The target is a predicted metal-binding protein from Bacillota.

Target sequence: MKNIAILTCLKANDVCTGASCLDAFYNKKGFFTQYTNDDTKLVAFWTCNGCDEVLLNNQEGLLEKLERILSVKTDIVHVGICTEIIDEQTHKKVLCPKIQEIVDFLQKNNIKVVFGTHK

Starting minibinder sequence: QSIVSRYFNFPFFARLMEQAVLALAQQNGVRLSPRQVERLARSFFRQARRRGLNLTIRQIIRILRRVMREARGSSSLRRIKRIASRHVRAVN

Computed backbone of the complex, before any changes:
Amino acid sequence: MKNIAILTCLKANDVCTGASCLDAFYNKKGFFTQYTNDDTKLVAFWTCNGCDEVLLNNQEGLLEKLERILSVKTDIVHVGICTEIIDEQTHKKVLCPKIQEIVDFLQKNNIKVVFGTHK
Amino acid sequence: QSIVSRYFNFPFFARLMEQAVLALAQQNGVRLSPRQVERLARSFFRQARRRGLNLTIRQIIRILRRVMREARGSSSLRRIKRIASRHVRAVN
């Protein structure tokens, strides 16, 4: 049994229902094909708490989210492509700095991170 | 791993906690710089560690909110640390 979580960008919620991520998880498509021979459980579908310009005072909520991800014994977090932003200098997509900090925390707590869900 | 242990072992977690403490101070008219908040938070968590307290994030925030309400209007780190120490000692 592998406990899987999906981490997405809070801003993507303007248009994203999570449907493609969920479809890929349940049907073992995209980056979930690696679990073809595994039993998997989706233990969380969660987001960051926003960018610096939007959420200055939501640190308590993020602390709760980090604790909850650990408490549900998450084995692997898949990071959605919506967490990428455009670097203004190179005009290329890079991982959002806020998501990068979360990823670093997860990895230091022995949680595997995979960059990708349905794509 | 306890929340207290995570504060000392994970700088990102500690930064988030210190930012939450700073927000609590601001909400209650307690005038502390970010550096003073760091010192207050470290003092609080050292005492919690010394007592072997196993506190949840909600319990920690609730205790610190009470500390800030009692310290309303203060800018004295020493006084606020003394208040925080009393509240930590009162935890069963």

All structures and outcomes described here are computed predictions, and none rests on a binding measurement.

What does I57H+R58K+I61R do to the starting design, the first template? Predicted binding is weaker. In the template, these helix 4 residues all touch the target: I57 lies against L63, E64 and E67, R58 forms a salt bridge with E64, and I61 meets E60. The variant cannot be placed reliably, so its contacts are unknown. Losing nonpolar side chains may be the cost, but no single substitution can be blamed.

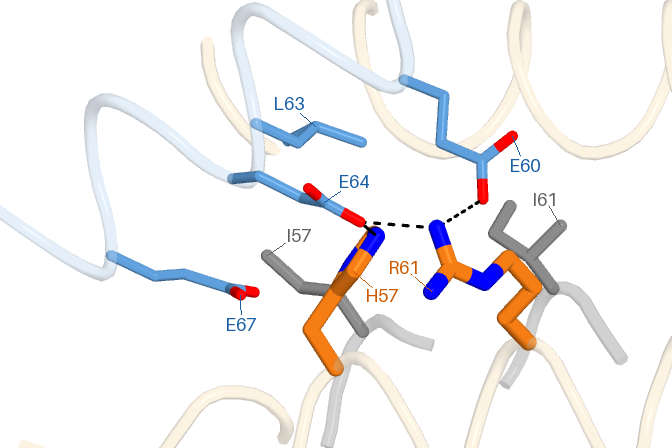
I57H and I61R are shown with target E60, L63, E64 and E67, with old side chains gray, new ones orange and target residues blue. These views use one predicted model apiece and draw its polar contacts as dashes; only those that persist from model to model count as bonds in the text.

How does I61N fare alone? It is inferior by the score. A small polar amide replaces the isoleucine that rests on target E60, and the binding arrangement becomes uncertain. This suggests that nonpolar surface is useful here, even beside an acidic residue.

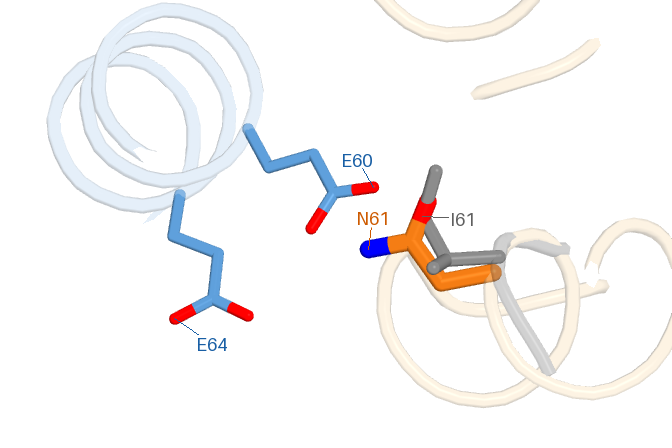
I61N is shown beside target E60 and E64.

What about Q19M, in the binder's helix 2? This substitution is predicted to be damaging. The glutamine lies against target Q59, and methionine offers similar length without the polar amide. With no dependable model of the new complex, the cause remains open.

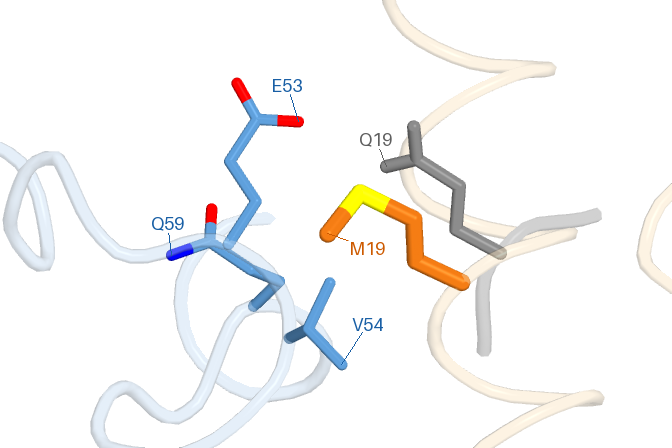
Q19M appears with target E53, V54 and Q59.

What happens with L16M on the same helix? Predicted binding weakens, and the starting design remains the template. Binder L16 nestles against target Q59, L62 and L63, whereas the methionine variant has no trustworthy placement. Both residues are hydrophobic, so leucine's branched shape may be what matters.

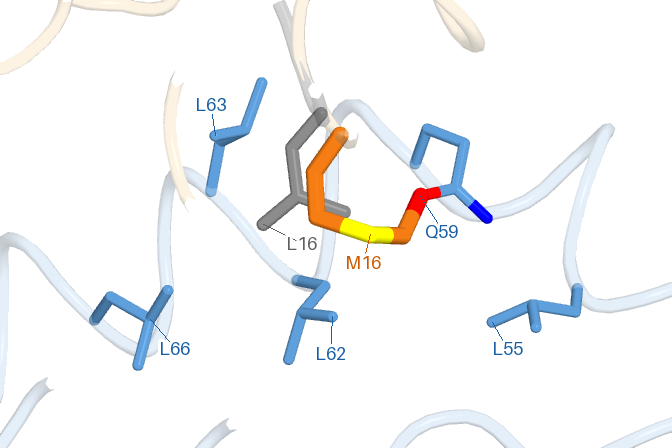
L16M is drawn among target L55, Q59, L62, L63 and L66.

How does F13I compare? The modelled interface improves greatly, and this design becomes the template. On helix 2, isoleucine touches target L63 and F105 just as phenylalanine does, while binder R6 gains a hydrogen bond to target N109. The smaller hydrophobic side chain may let the surrounding surfaces settle together more comfortably.

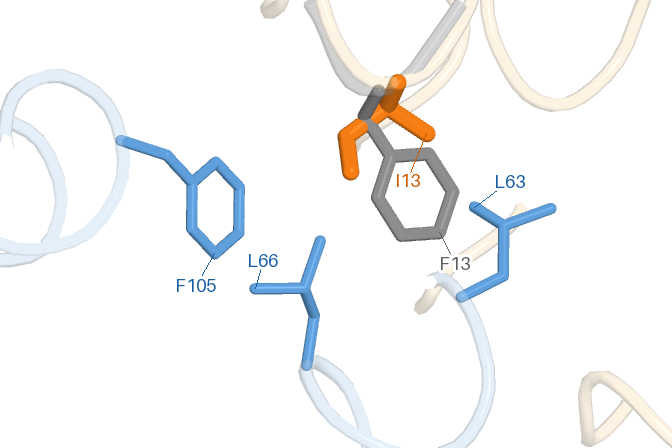
F13I is shown with target L63, L66 and F105.

What does I61F do in this template? Predicted binding is much stronger, so F61 is carried forward with I13. Like the isoleucine before it, the ring rests on target E60, and binder A20 now meets target Q59 and E60. A broader nonpolar face plausibly covers the carbon portion of the glutamate better and helps seat helix 2.

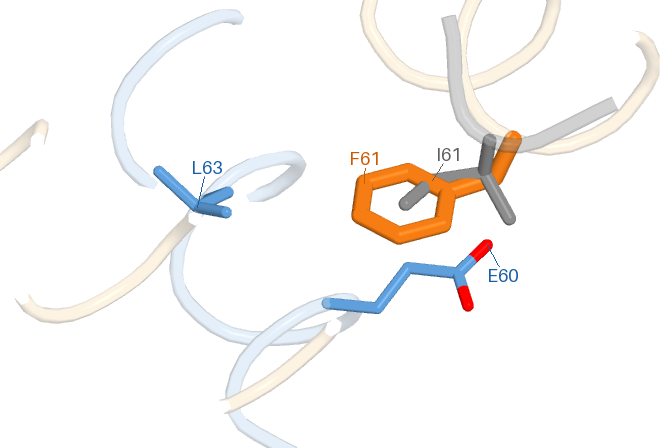
I61F appears beside target E60 and L63.

What follows from I3M+I57V+I80V? The design is superior by the score and becomes the template. In helix 1, M3 lies against target E67, which I3 only grazes. V57 preserves the isoleucine's packing with target L63, E64 and E67 and its backbone hydrogen bond to E67. Position 80, in helix 5, has no lasting target contact before or after. Methionine's reach may help, but its contribution is not isolated.

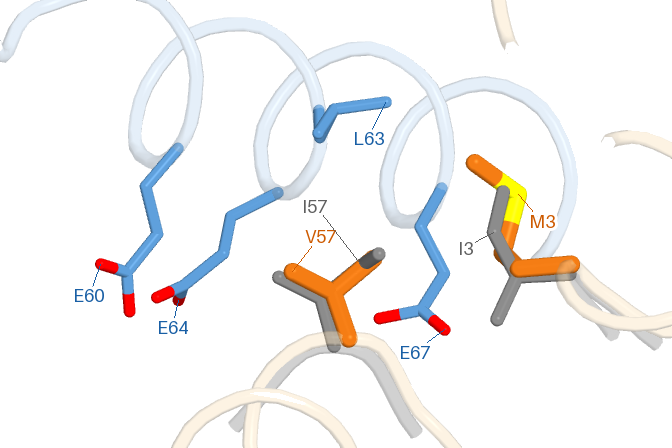
I57V and I3M are drawn with target E60, L63, E64 and E67.

How does the template respond to M3N+R6Y+A23I? The modelled interface deteriorates sharply. N3 gives up methionine's contact with target E67, position 6 shifts from target L70 to F105, K108 and N109, and I23 reaches target N57 where alanine has no steady partner. Meanwhile, binder F10 loses target N109, and binder F12 loses target L66 and F105. The new contacts apparently fail to repay the disturbed packing.

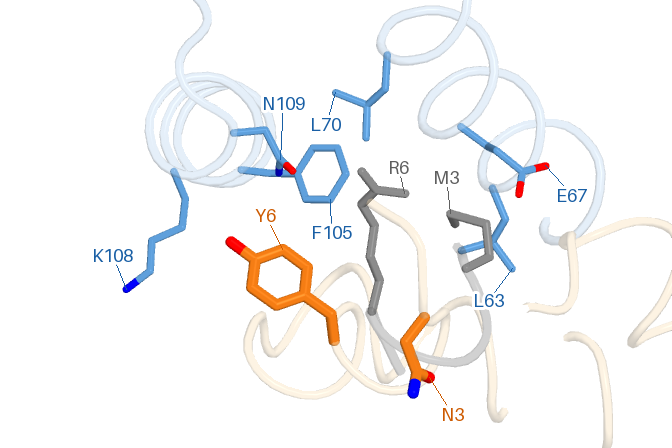
R6Y and M3N are shown with target L63, E67, L70, F105, K108 and N109.

What is the effect of L16W+A23L+V57S? Predicted binding is far weaker. W16 keeps leucine's partners and extends to target K98 and E101, while L23 newly touches target L56 and N57. S57 hydrogen bonds to target E67 but lacks valine's packing. Binder R6, F10 and F12 also lose target L70, N109 and I102, respectively. Crowding at 16 or lost nonpolar surface at 57 could be responsible.

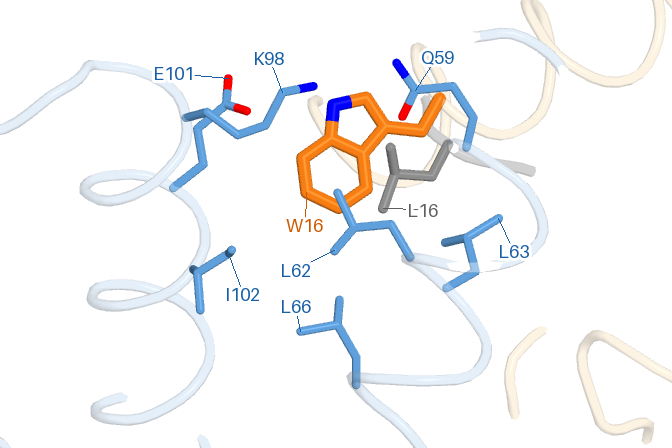
L16W appears among target Q59, L62, L63, L66, K98, E101 and I102.

What does F12A do? It is predicted to be highly damaging. From helix 2, the phenylalanine spans target L66, E101, I102 and F105, and alanine holds on to none of them. Binder F10 also loses target F105, and binder R15 loses its salt bridge to target E101. The ring appears to anchor this largely hydrophobic patch and keep its neighbours in position.

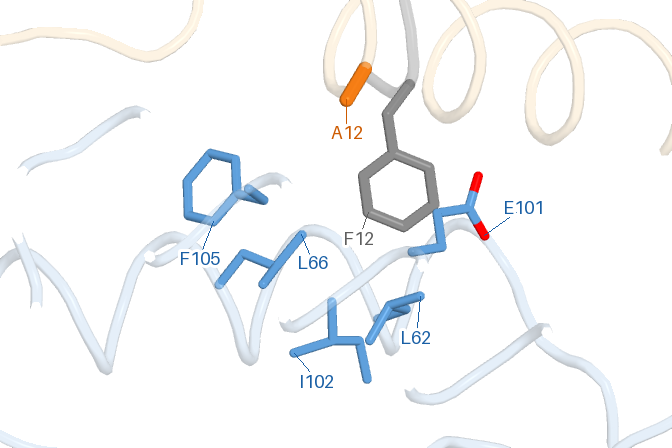
F12A is drawn with target L62, L66, E101, I102 and F105.

How does R6V fare in helix 1? By the score, it is markedly inferior. The template's arginine lies against target L70, whereas valine only brushes target F105. Arginine has a long carbon stem that can pack against a leucine, and valine probably lacks the reach despite being more hydrophobic.

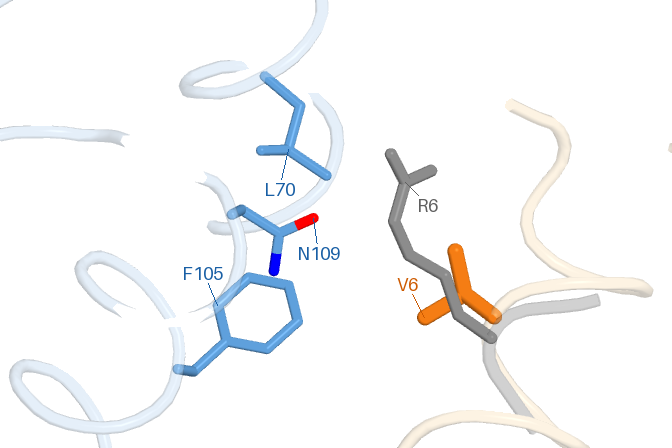
R6V is shown near target L70, F105 and N109.

What difference does the hydroxyl added by F61Y make? Predicted binding becomes much weaker. In the current template, F61 touches both E60 and L63 of the target. Tyrosine stays on E60 and hydrogen bonds to its backbone, but leaves L63. Binder L16 also loses target Q59, and binder A20 loses target E60. Satisfying the hydroxyl may pull the ring out of a better packing position.

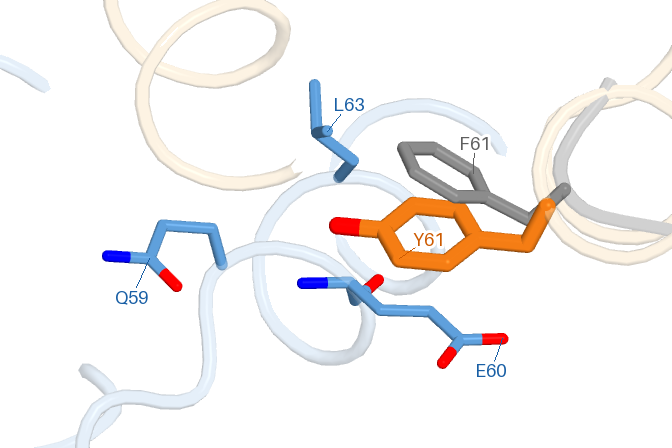
F61Y appears with target Q59, E60 and L63.

What happens with L16K? The modelled interface deteriorates severely. In place of leucine's contacts with target Q59, L62 and L63, lysine forms a salt bridge with target D52, touches target G50 and hydrogen bonds to its backbone. Binder Y7, F10 and F12 find new partners, while M3, R6 and F10 lose old ones. The binder seems to shift, perhaps because a charge is poorly accommodated against the target's leucines.

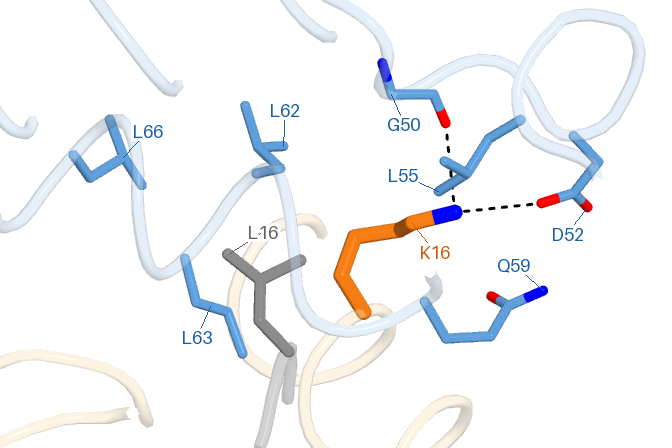
L16K is drawn with target G50, D52, L55, Q59, L62, L63 and L66.

How does A20L in helix 2 compare with the template? It is far inferior by the score. Leucine touches target Q59 and E60, as alanine does. Binder M3 gains target L66, but binder L16 loses target Q59. A likely reading is that the helices approach closely here and extra bulk upsets their fit.

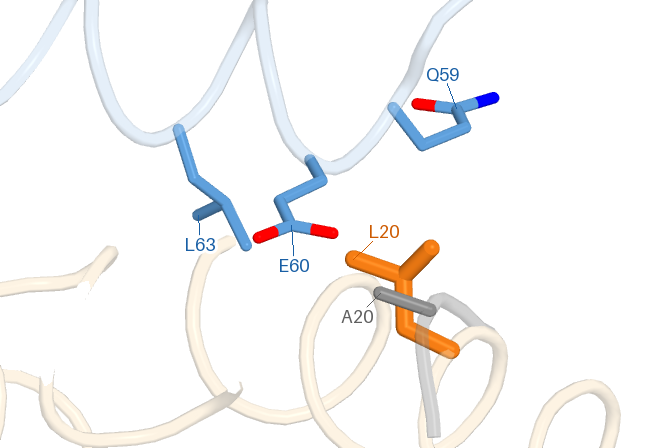
A20L is shown beside target Q59, E60 and L63.

What comes of R15A+Q27E+R65Y? The combination is predicted to be very damaging. Binder R15 in helix 2 and R65 in helix 4 form salt bridges with target E101 and E60, respectively, and neither replacement keeps a stable contact. Position 27 has no steady target partner in either form. Binder Q19 gains a hydrogen bond to target Q59, but reduced charge complementarity with this acidic surface probably outweighs it. The individual effects cannot be separated.

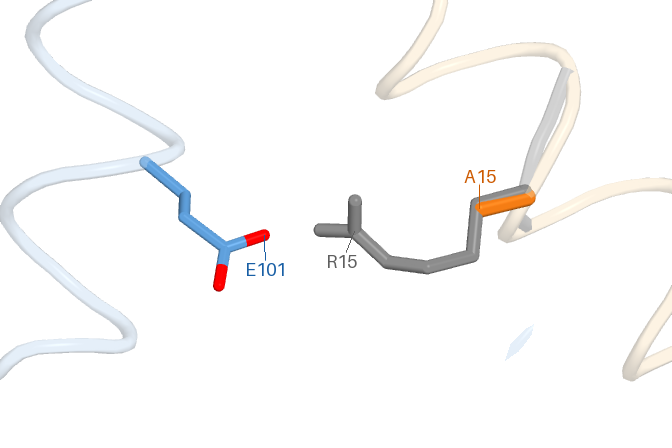
R15A appears with target E101.

What does F61A do? Predicted binding is weaker, and the template stands. Alanine still touches target E60 but lacks the ring's contact with L63. Binder M3 and R58 gain packing against target L66 and E64, respectively, which may partly compensate. The penalty is smaller than for tyrosine, suggesting that a misplaced polar group costs more here than missing bulk.

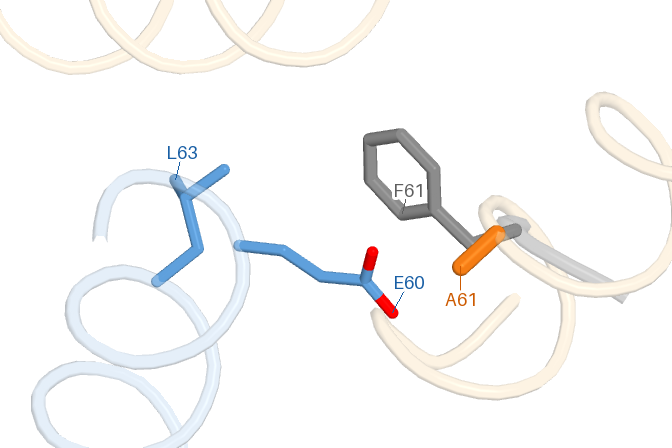
F61A is drawn beside target E60 and L63.

The best design overall carries I3M+F13I+I57V+I61F+I80V. Its predicted binding is much stronger than that of the starting design, and its interface is modelled with confidence.

Its sequence: QSMVSRYFNFPFIARLMEQAVLALAQQNGVRLSPRQVERLARSFFRQARRRGLNLTVRQIFRILRRVMREARGSSSLRRVKRIASRHVRAVN

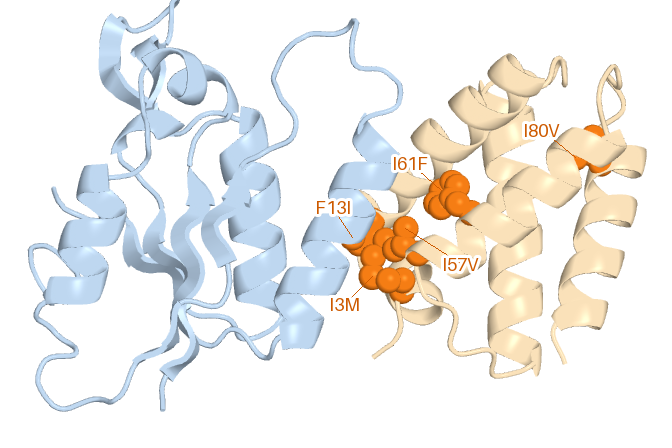
The whole final complex is shown with the target pale blue, the binder pale orange and side chains that differ from the start as orange spheres.

The predictions favor a binder that covers the target's helical patch of L62, L63, L66, I102 and F105 with well-sized hydrophobic side chains. On binder helix 2, that means an aromatic ring at 12, isoleucine over phenylalanine at 13, leucine at 16 and a small residue at 20, with glutamine preferred to methionine at 19. Helix 4 does best with phenylalanine at 61, and helix 1 with a long arginine at 6 that reaches target L70. Methionine at 3 and valine at 57 also appear suitable, though they are supported only as part of a combination.

Around this core, the favored design keeps binder arginines at 15, 58 and 65 opposite target E101, E64 and E60, although none is tested alone. The predictions argue against polar groups at 61, charge at 16, bulk at 20 and short side chains at 6 or 12. They also caution against gaining a hydrogen bond or salt bridge at the expense of the existing hydrophobic fit.